# Designing a minibinder for a DUF3883 domain-containing protein

An exposed β-strand poses a chemical problem: a partner must satisfy its backbone hydrogen bonds while accommodating side chains of very different character. In this target, a DUF3883 domain-containing protein from Bacillota, charged Lys8, Lys10, Lys12, Glu14 and Lys16 alternate with hydrophobic Ile9, Leu11, Ile13 and Val15. All structures and binding changes described here were computed, not measured.

Target sequence: MWKQFIKKIKLKIEVKGLAGQEVSVELTPNEFSKMNNNKDSYRLCVVTKCLENPVLYVFSYSSERNEWISEDGHILSIDQIISARCYT

Starting binder: QLPPPRRRTVTISVERLPDGKIRVSATVDLAPGDPDAPIEVDIVDSKARDARKGMFSIYAEITADDPELIGASAERDPDNPNVIHIRFDFLVQ

This is the structural model for those sequences.
Amino acid sequence: MWKQFIKKIKLKIEVKGLAGQEVSVELTPNEFSKMNNNKDSYRLCVVTKCLENPVLYVFSYSSERNEWISEDGHILSIDQIISARCYT
Amino acid sequence: QLPPPRRRTVTISVERLPDGKIRVSATVDLAPGDPDAPIEVDIVDSKARDARKGMFSIYAEITADDPELIGASAERDPDNPNVIHIRFDFLVQ
Repeated sequence: MWKQFIKKIKLKIEVKGLAGQEVSVELTPNEFSKMNNNKDSYRLCVVTKCLENPVLYVFSYSSERNEWISEDGHILSIDQIISARCYT
Repeated sequence: QLPPPRRRTVTISVERLPDGKIRVSATVDLAPGDPDAPIEVDIVDSKARDARKGMFSIYAEITADDPELIGASAERDPDNPNVIHIRFDFLVQ
């Protein structure tokens, strides 16, 4: 007897478009939660220079390196910012 | 009467190609308009939002058998300089 597994994956494709050349995006708490909780299926895609000559970067999580890496080798630095608003 | 503000628009489609690949396509119209209007709505407290919002945000989900990204591109429309075509091709099992 043998078993054959086909793993269905729900890819979560997040695309952010930027005018400038720098790959620098902000994620909402919901977006970051999806990214952090779905590392194997989440893709962060950044389109830079949208008003000029668009360049697309696709970041996926490398479990081996514990880093988010683009196909051409760019590595994301992630700075999580914690804030609070207090009022009456 | 004031003319309506021009809005950025997004169209997204998912198709299965004849060779069994999956193509996710997005067409983004970056026409100048209300720069503060989000193309995709994320629920964030507006008082905590900062000024580094991007030009657009797109979210899509696809369900596939062991998908592998094999192609990705972004290109300006040859006839309309405010339009970008974004394409992802996946090889599926």

The 93-residue binder paired its fourth strand, Phe56 to Asp65, with that target strand. Each variant was built on and compared with the incumbent, the best design so far. Replacements always refer to binder residues.

## 1. Phe56 to Glu and Ile62 to Thr

The pair was computed to be unfavorable. Phe56 had rested against target Gly17, Val47 and Cys50, and Ile62 had formed a backbone hydrogen bond with target Leu11. The variant had no reliable pose. Polar side chains may suit these hydrophobic surroundings poorly, but neither replacement could be blamed individually.

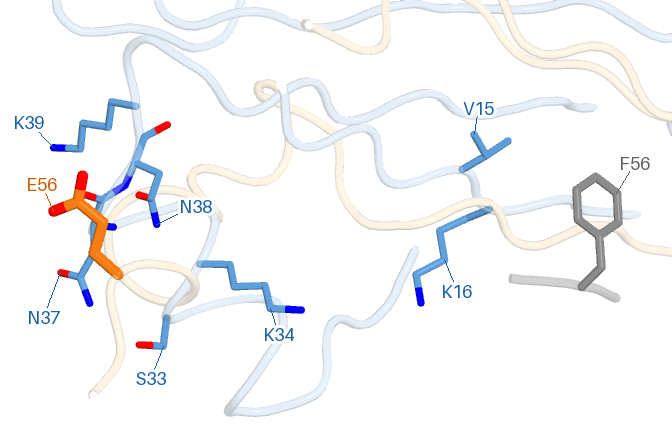
Phe56 to Glu, laid onto the earlier pose, with target Val15, Lys16 and Lys34 (old side chain gray, new orange, target residues blue). In every panel, a dashed line is a polar contact in that particular model; the text goes by what most predictions agree on, which may be fewer bonds.

## 2. Ala64 to Lys

This replacement was computed to be unfavorable. Ala64, late in the pairing strand, had made a backbone hydrogen bond with target Ile9, which lysine only grazed. A long, charged side chain may have disturbed the pairing.

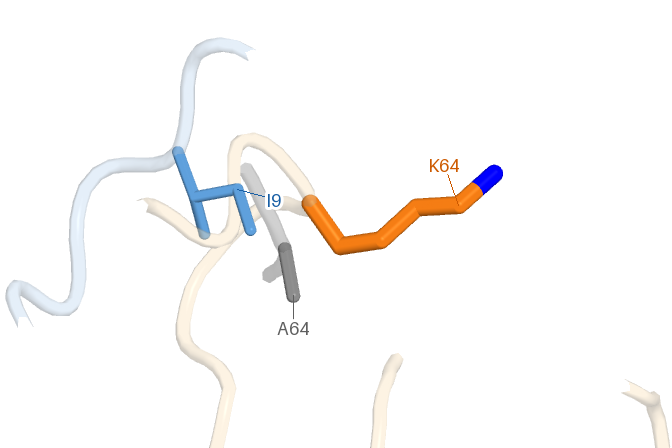
Ala64 to Lys, with target Ile9.

## 3. Phe56 to Glu and Ala60 to Tyr

The computed effect was strongly unfavorable. Ala60 had paired with the backbone of target Ile13 in mid-strand, but this variant could not be placed dependably. Glu56 was common to both unplaceable variants, casting suspicion on it, although tyrosine's bulk could also have mattered.

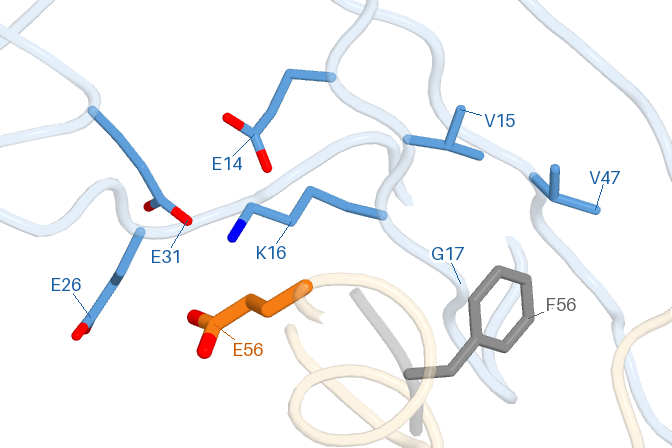
Phe56 to Glu, laid onto the earlier pose, with target Val15, Gly17 and Val47.

## 4. Lys53 to Arg and Glu61 to Tyr

Together these were computed to be favorable, and the variant became the incumbent. In the loop before the pairing strand, Lys53 had lacked a steady target contact, whereas arginine brushed target Glu26. Tyr61 still lay against target Lys10 but gave up glutamate's salt bridge to it and the contact with target Lys12. These contacts did not readily explain the gain.

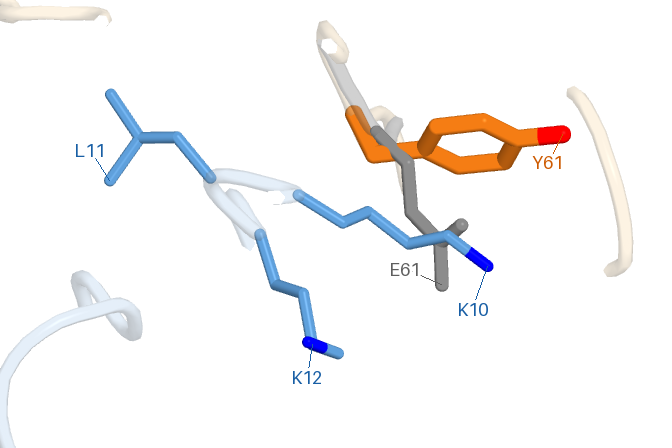
Glu61 to Tyr, with target Lys10, Leu11 and Lys12.

## 5. Met55 to Asp and Pro67 to Leu

This combination was computed to be strongly unfavorable. The residues flanked the pairing strand: Met55 had touched target Gly17, Leu18, Ala19 and Leu51, and Pro67 target Ile9 and Leu11. No trustworthy pose emerged. Losing proline's rigidity might have loosened its loop, but the variant could not separate the two effects.

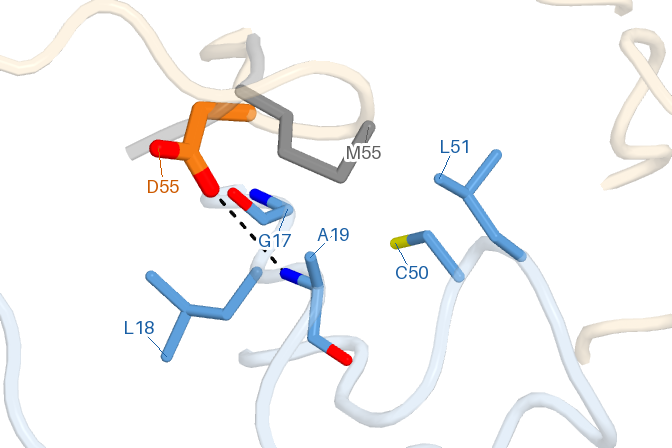
Met55 to Asp, with target Gly17, Leu18, Ala19 and Leu51.

## 6. Ala60 to Met and Ala64 to Trp

Enlarging both alanines was computed to be unfavorable. Met60 kept its backbone bond to target Ile13 and added side-chain contact. Trp64, like Lys64 earlier, lost the bond to target Ile9, while binder Thr63 and Pro67 lost contacts nearby. This suggested crowding at position 64, though Met60 was not tested alone.

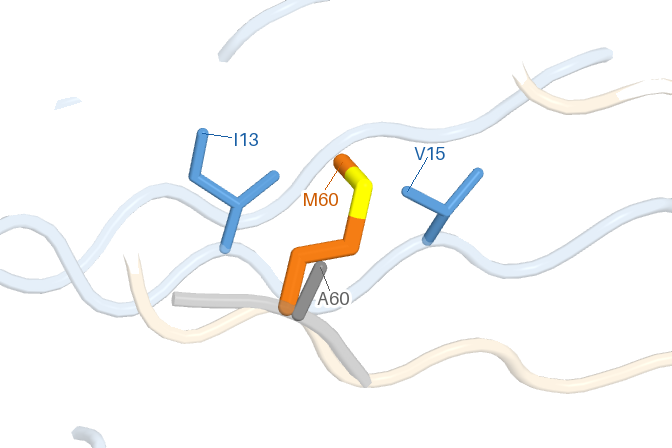
Ala60 to Met, with target Ile13 and Val15.

## 7. Thr63 to Glu

The change was computed to be unfavorable. Threonine had leaned on target Lys8, whereas glutamate only skimmed target Ile9 and Lys10 and formed no salt bridge. Threonine's branched side chain favors strands, which may have mattered more than a complementary charge.

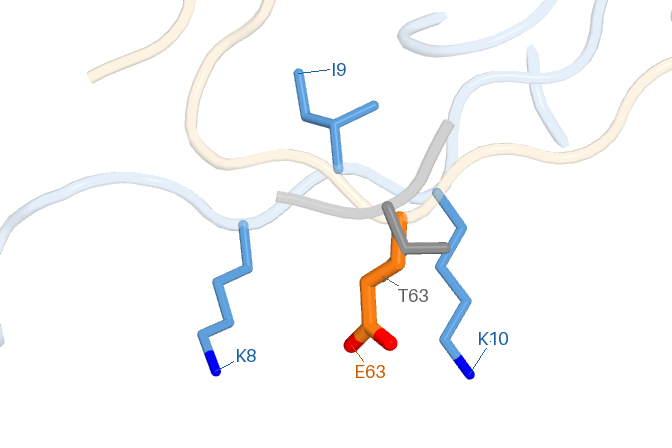
Thr63 to Glu, with target Lys8, Ile9 and Lys10.

## 8. Tyr59 to Lys and Tyr61 to Asp

Replacing both tyrosines was computed to be highly unfavorable. Tyr59 had lain across target Lys12 and Glu14. Lysine lost the Lys12 contact and gained a salt bridge with target Glu31, but approached the like charge of target Lys34. Asp61 stayed against target Lys10. Repulsion, lost aromatic surface and aspartate's weak strand preference were all possible causes.

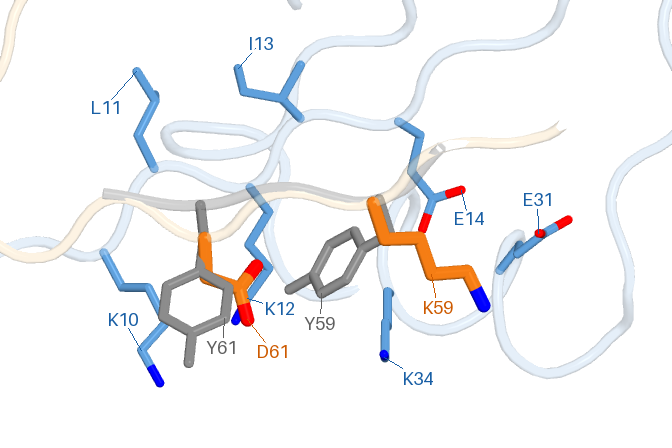
Tyr59 to Lys and Tyr61 to Asp, with target Lys10, Lys12, Glu14, Glu31 and Lys34.

## 9. Tyr61 to Glu

Restoring glutamate was computed to be favorable, giving a new incumbent. Both side chains touched target Lys10, but an acid plausibly suited that lysine-rich face better. Binder Phe56 also regained target Val47. Only Arg53 now differed from the start, implying that it had supplied the gain in variant 4.

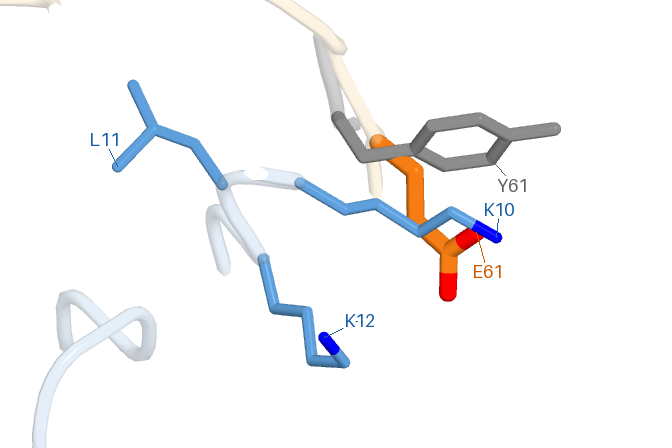
Tyr61 to Glu, with target Lys10, Leu11 and Lys12.

## 10. Met55 to Asp

On its own, this replacement was computed to be strongly favorable, and it was carried forward. Aspartate gave up methionine's packing and its backbone bond to target Gly17, only lightly touching Gly17, Leu18 and Ala19. Elsewhere, binder Arg16 reached target Leu51, Ala74 met target Pro54, and Arg76 hydrogen-bonded to the backbone of target Cys50.

The benefit may therefore have been indirect, through a resettled loop. It also made Leu67 the likelier problem in variant 5, although that variant had carried Tyr61 too.

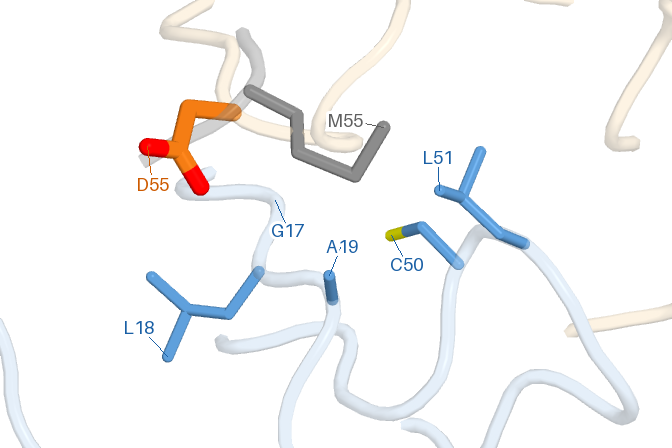
Met55 to Asp, with target Gly17, Leu18, Ala19, Cys50 and Leu51.

## 11. Ala74 to Glu

This was computed to be neutral, so the incumbent stayed. In the fifth strand, glutamate extended alanine's contact with target Pro54 to Val55 and Leu56, while binder Arg76 lost its packing against target Leu51. Touching more of the target brought no predicted benefit.

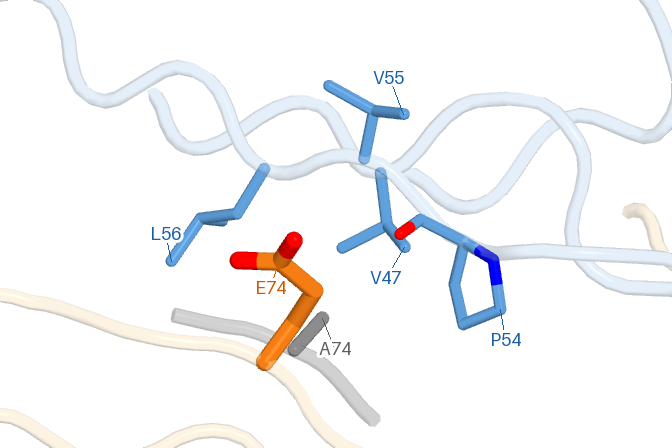
Ala74 to Glu, with target Pro54, Val55 and Leu56.

## 12. Asp65 to Glu

The longer acid made no appreciable computed difference and was not kept. At the end of the pairing strand, it retained contact with target Ile6 but lost the salt bridge to target Lys8, suggesting that this bridge contributed little.

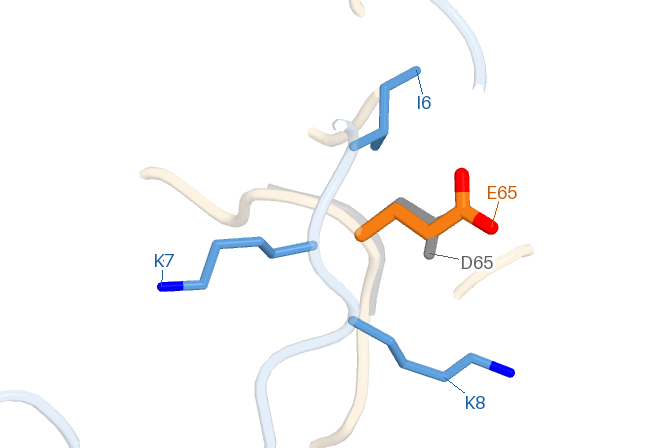
Asp65 to Glu, with target Ile6, Lys7 and Lys8.

## 13. Asp66 to Thr

Threonine was computed to be strongly unfavorable. Just beyond the strand, Asp66 had touched target Ile6 and Lys7, hydrogen-bonding to the Lys7 backbone through both its main chain and its side chain. Threonine held no steady contact. Aspartate readily adopts turn conformations that branched residues resist, so local shape may have been decisive.

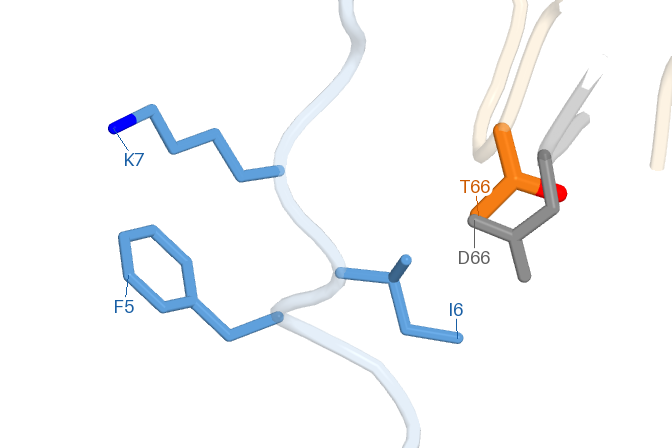
Asp66 to Thr, with target Phe5, Ile6 and Lys7.

## 14. Arg52 to Gln

The computed effect was negligible, and arginine remained. Either side chain at this loop position merely brushed target Leu51, consistent with a peripheral role.

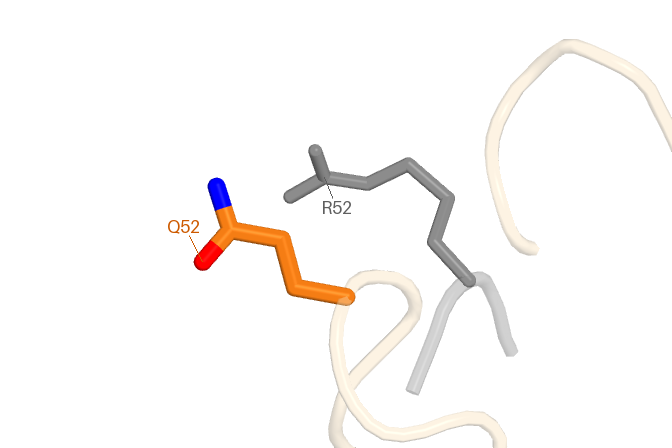
Arg52 to Gln, with no target residue close enough to draw.

## 15. Leu2 to Tyr and Arg87 to Tyr

These replacements were computed to be markedly unfavorable. Position 2, near the N-terminus, had no steady target contact in either form, and position 87, in the sixth strand, lost only a faint touch on target Leu56. Binder Arg16 and Asp66 lost contacts elsewhere, but the direct changes did not explain so large a penalty.

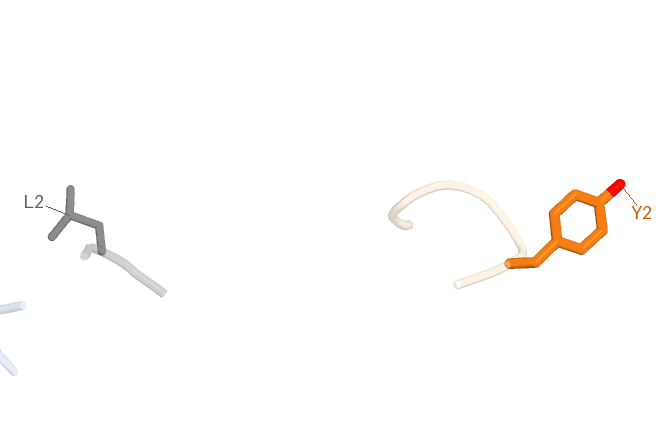
Leu2 to Tyr, with the old binder laid onto the new pose and no target residue close enough to draw.

## 16. Asp65 to Arg

Reversing the charge was computed to be neutral, leaving the incumbent in place. Arginine touched target Lys3 and Ile6 and traded the Lys8 salt bridge for like-charge proximity to Lys3 and Lys8. As with Glu65, binder Asp66 lost some contacts but kept its main-chain bond. Position 65 appeared indifferent to charge.

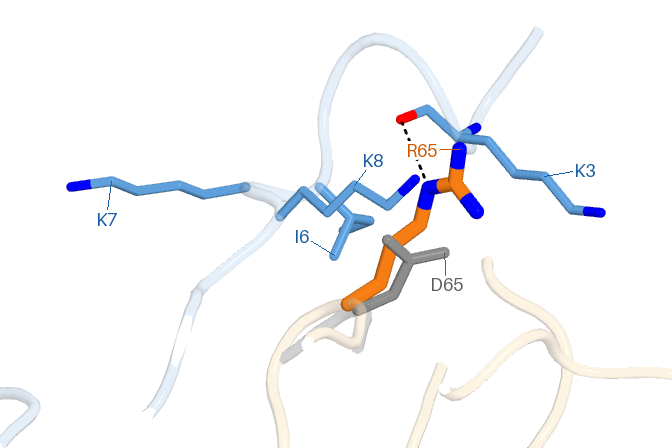
Asp65 to Arg, with target Lys3, Ile6, Lys7 and Lys8.

## The best design

Variant 10 was the best overall, carrying Lys53 to Arg and Met55 to Asp. Its interface was confidently predicted, and its computed binding was far more favorable than the starting binder's.

Final binder: QLPPPRRRTVTISVERLPDGKIRVSATVDLAPGDPDAPIEVDIVDSKARDARRGDFSIYAEITADDPELIGASAERDPDNPNVIHIRFDFLVQ

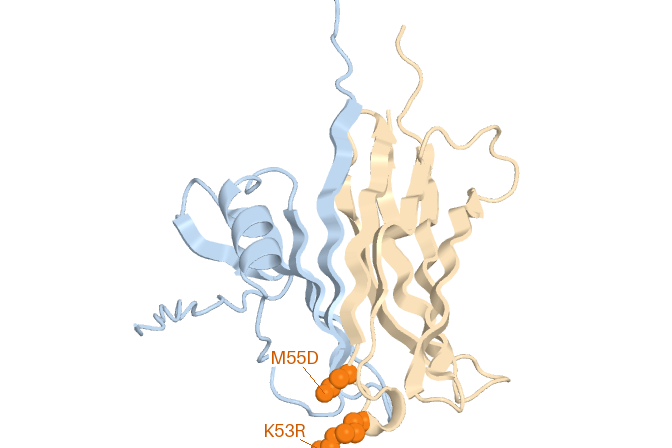
The final complex, with the target pale blue, the binder pale orange, and the side chains of Arg53 and Asp55 as orange spheres.

## What this target wants

The predictions favored an unbroken strand pairing, with binder positions 56, 58, 60, 62 and 64 bonded to the backbones of target Gly17, Val15, Ile13, Leu11 and Ile9. They favored a small Ala64, Thr63 beside target Lys8, Glu61 beside target Lys10, and Asp66 at the strand's exit. Keeping hydrophobic Phe56 and Ile62, aromatic Tyr59 and rigid Pro67 also looked prudent, though these were changed only in pairs. Binder Arg76, Ile84, Ile86, Phe88 and Phe90 completed the modelled interface but were never varied.

The predicted gains came from Arg53 and Asp55, loop residues with little direct target contact, while positions 52, 65 and 74 tolerated the replacements tried. The predictions argued against bulk at 64, threonine at 66, glutamate at 63 and probably at 56, and adding charges simply because an opposite charge lay nearby.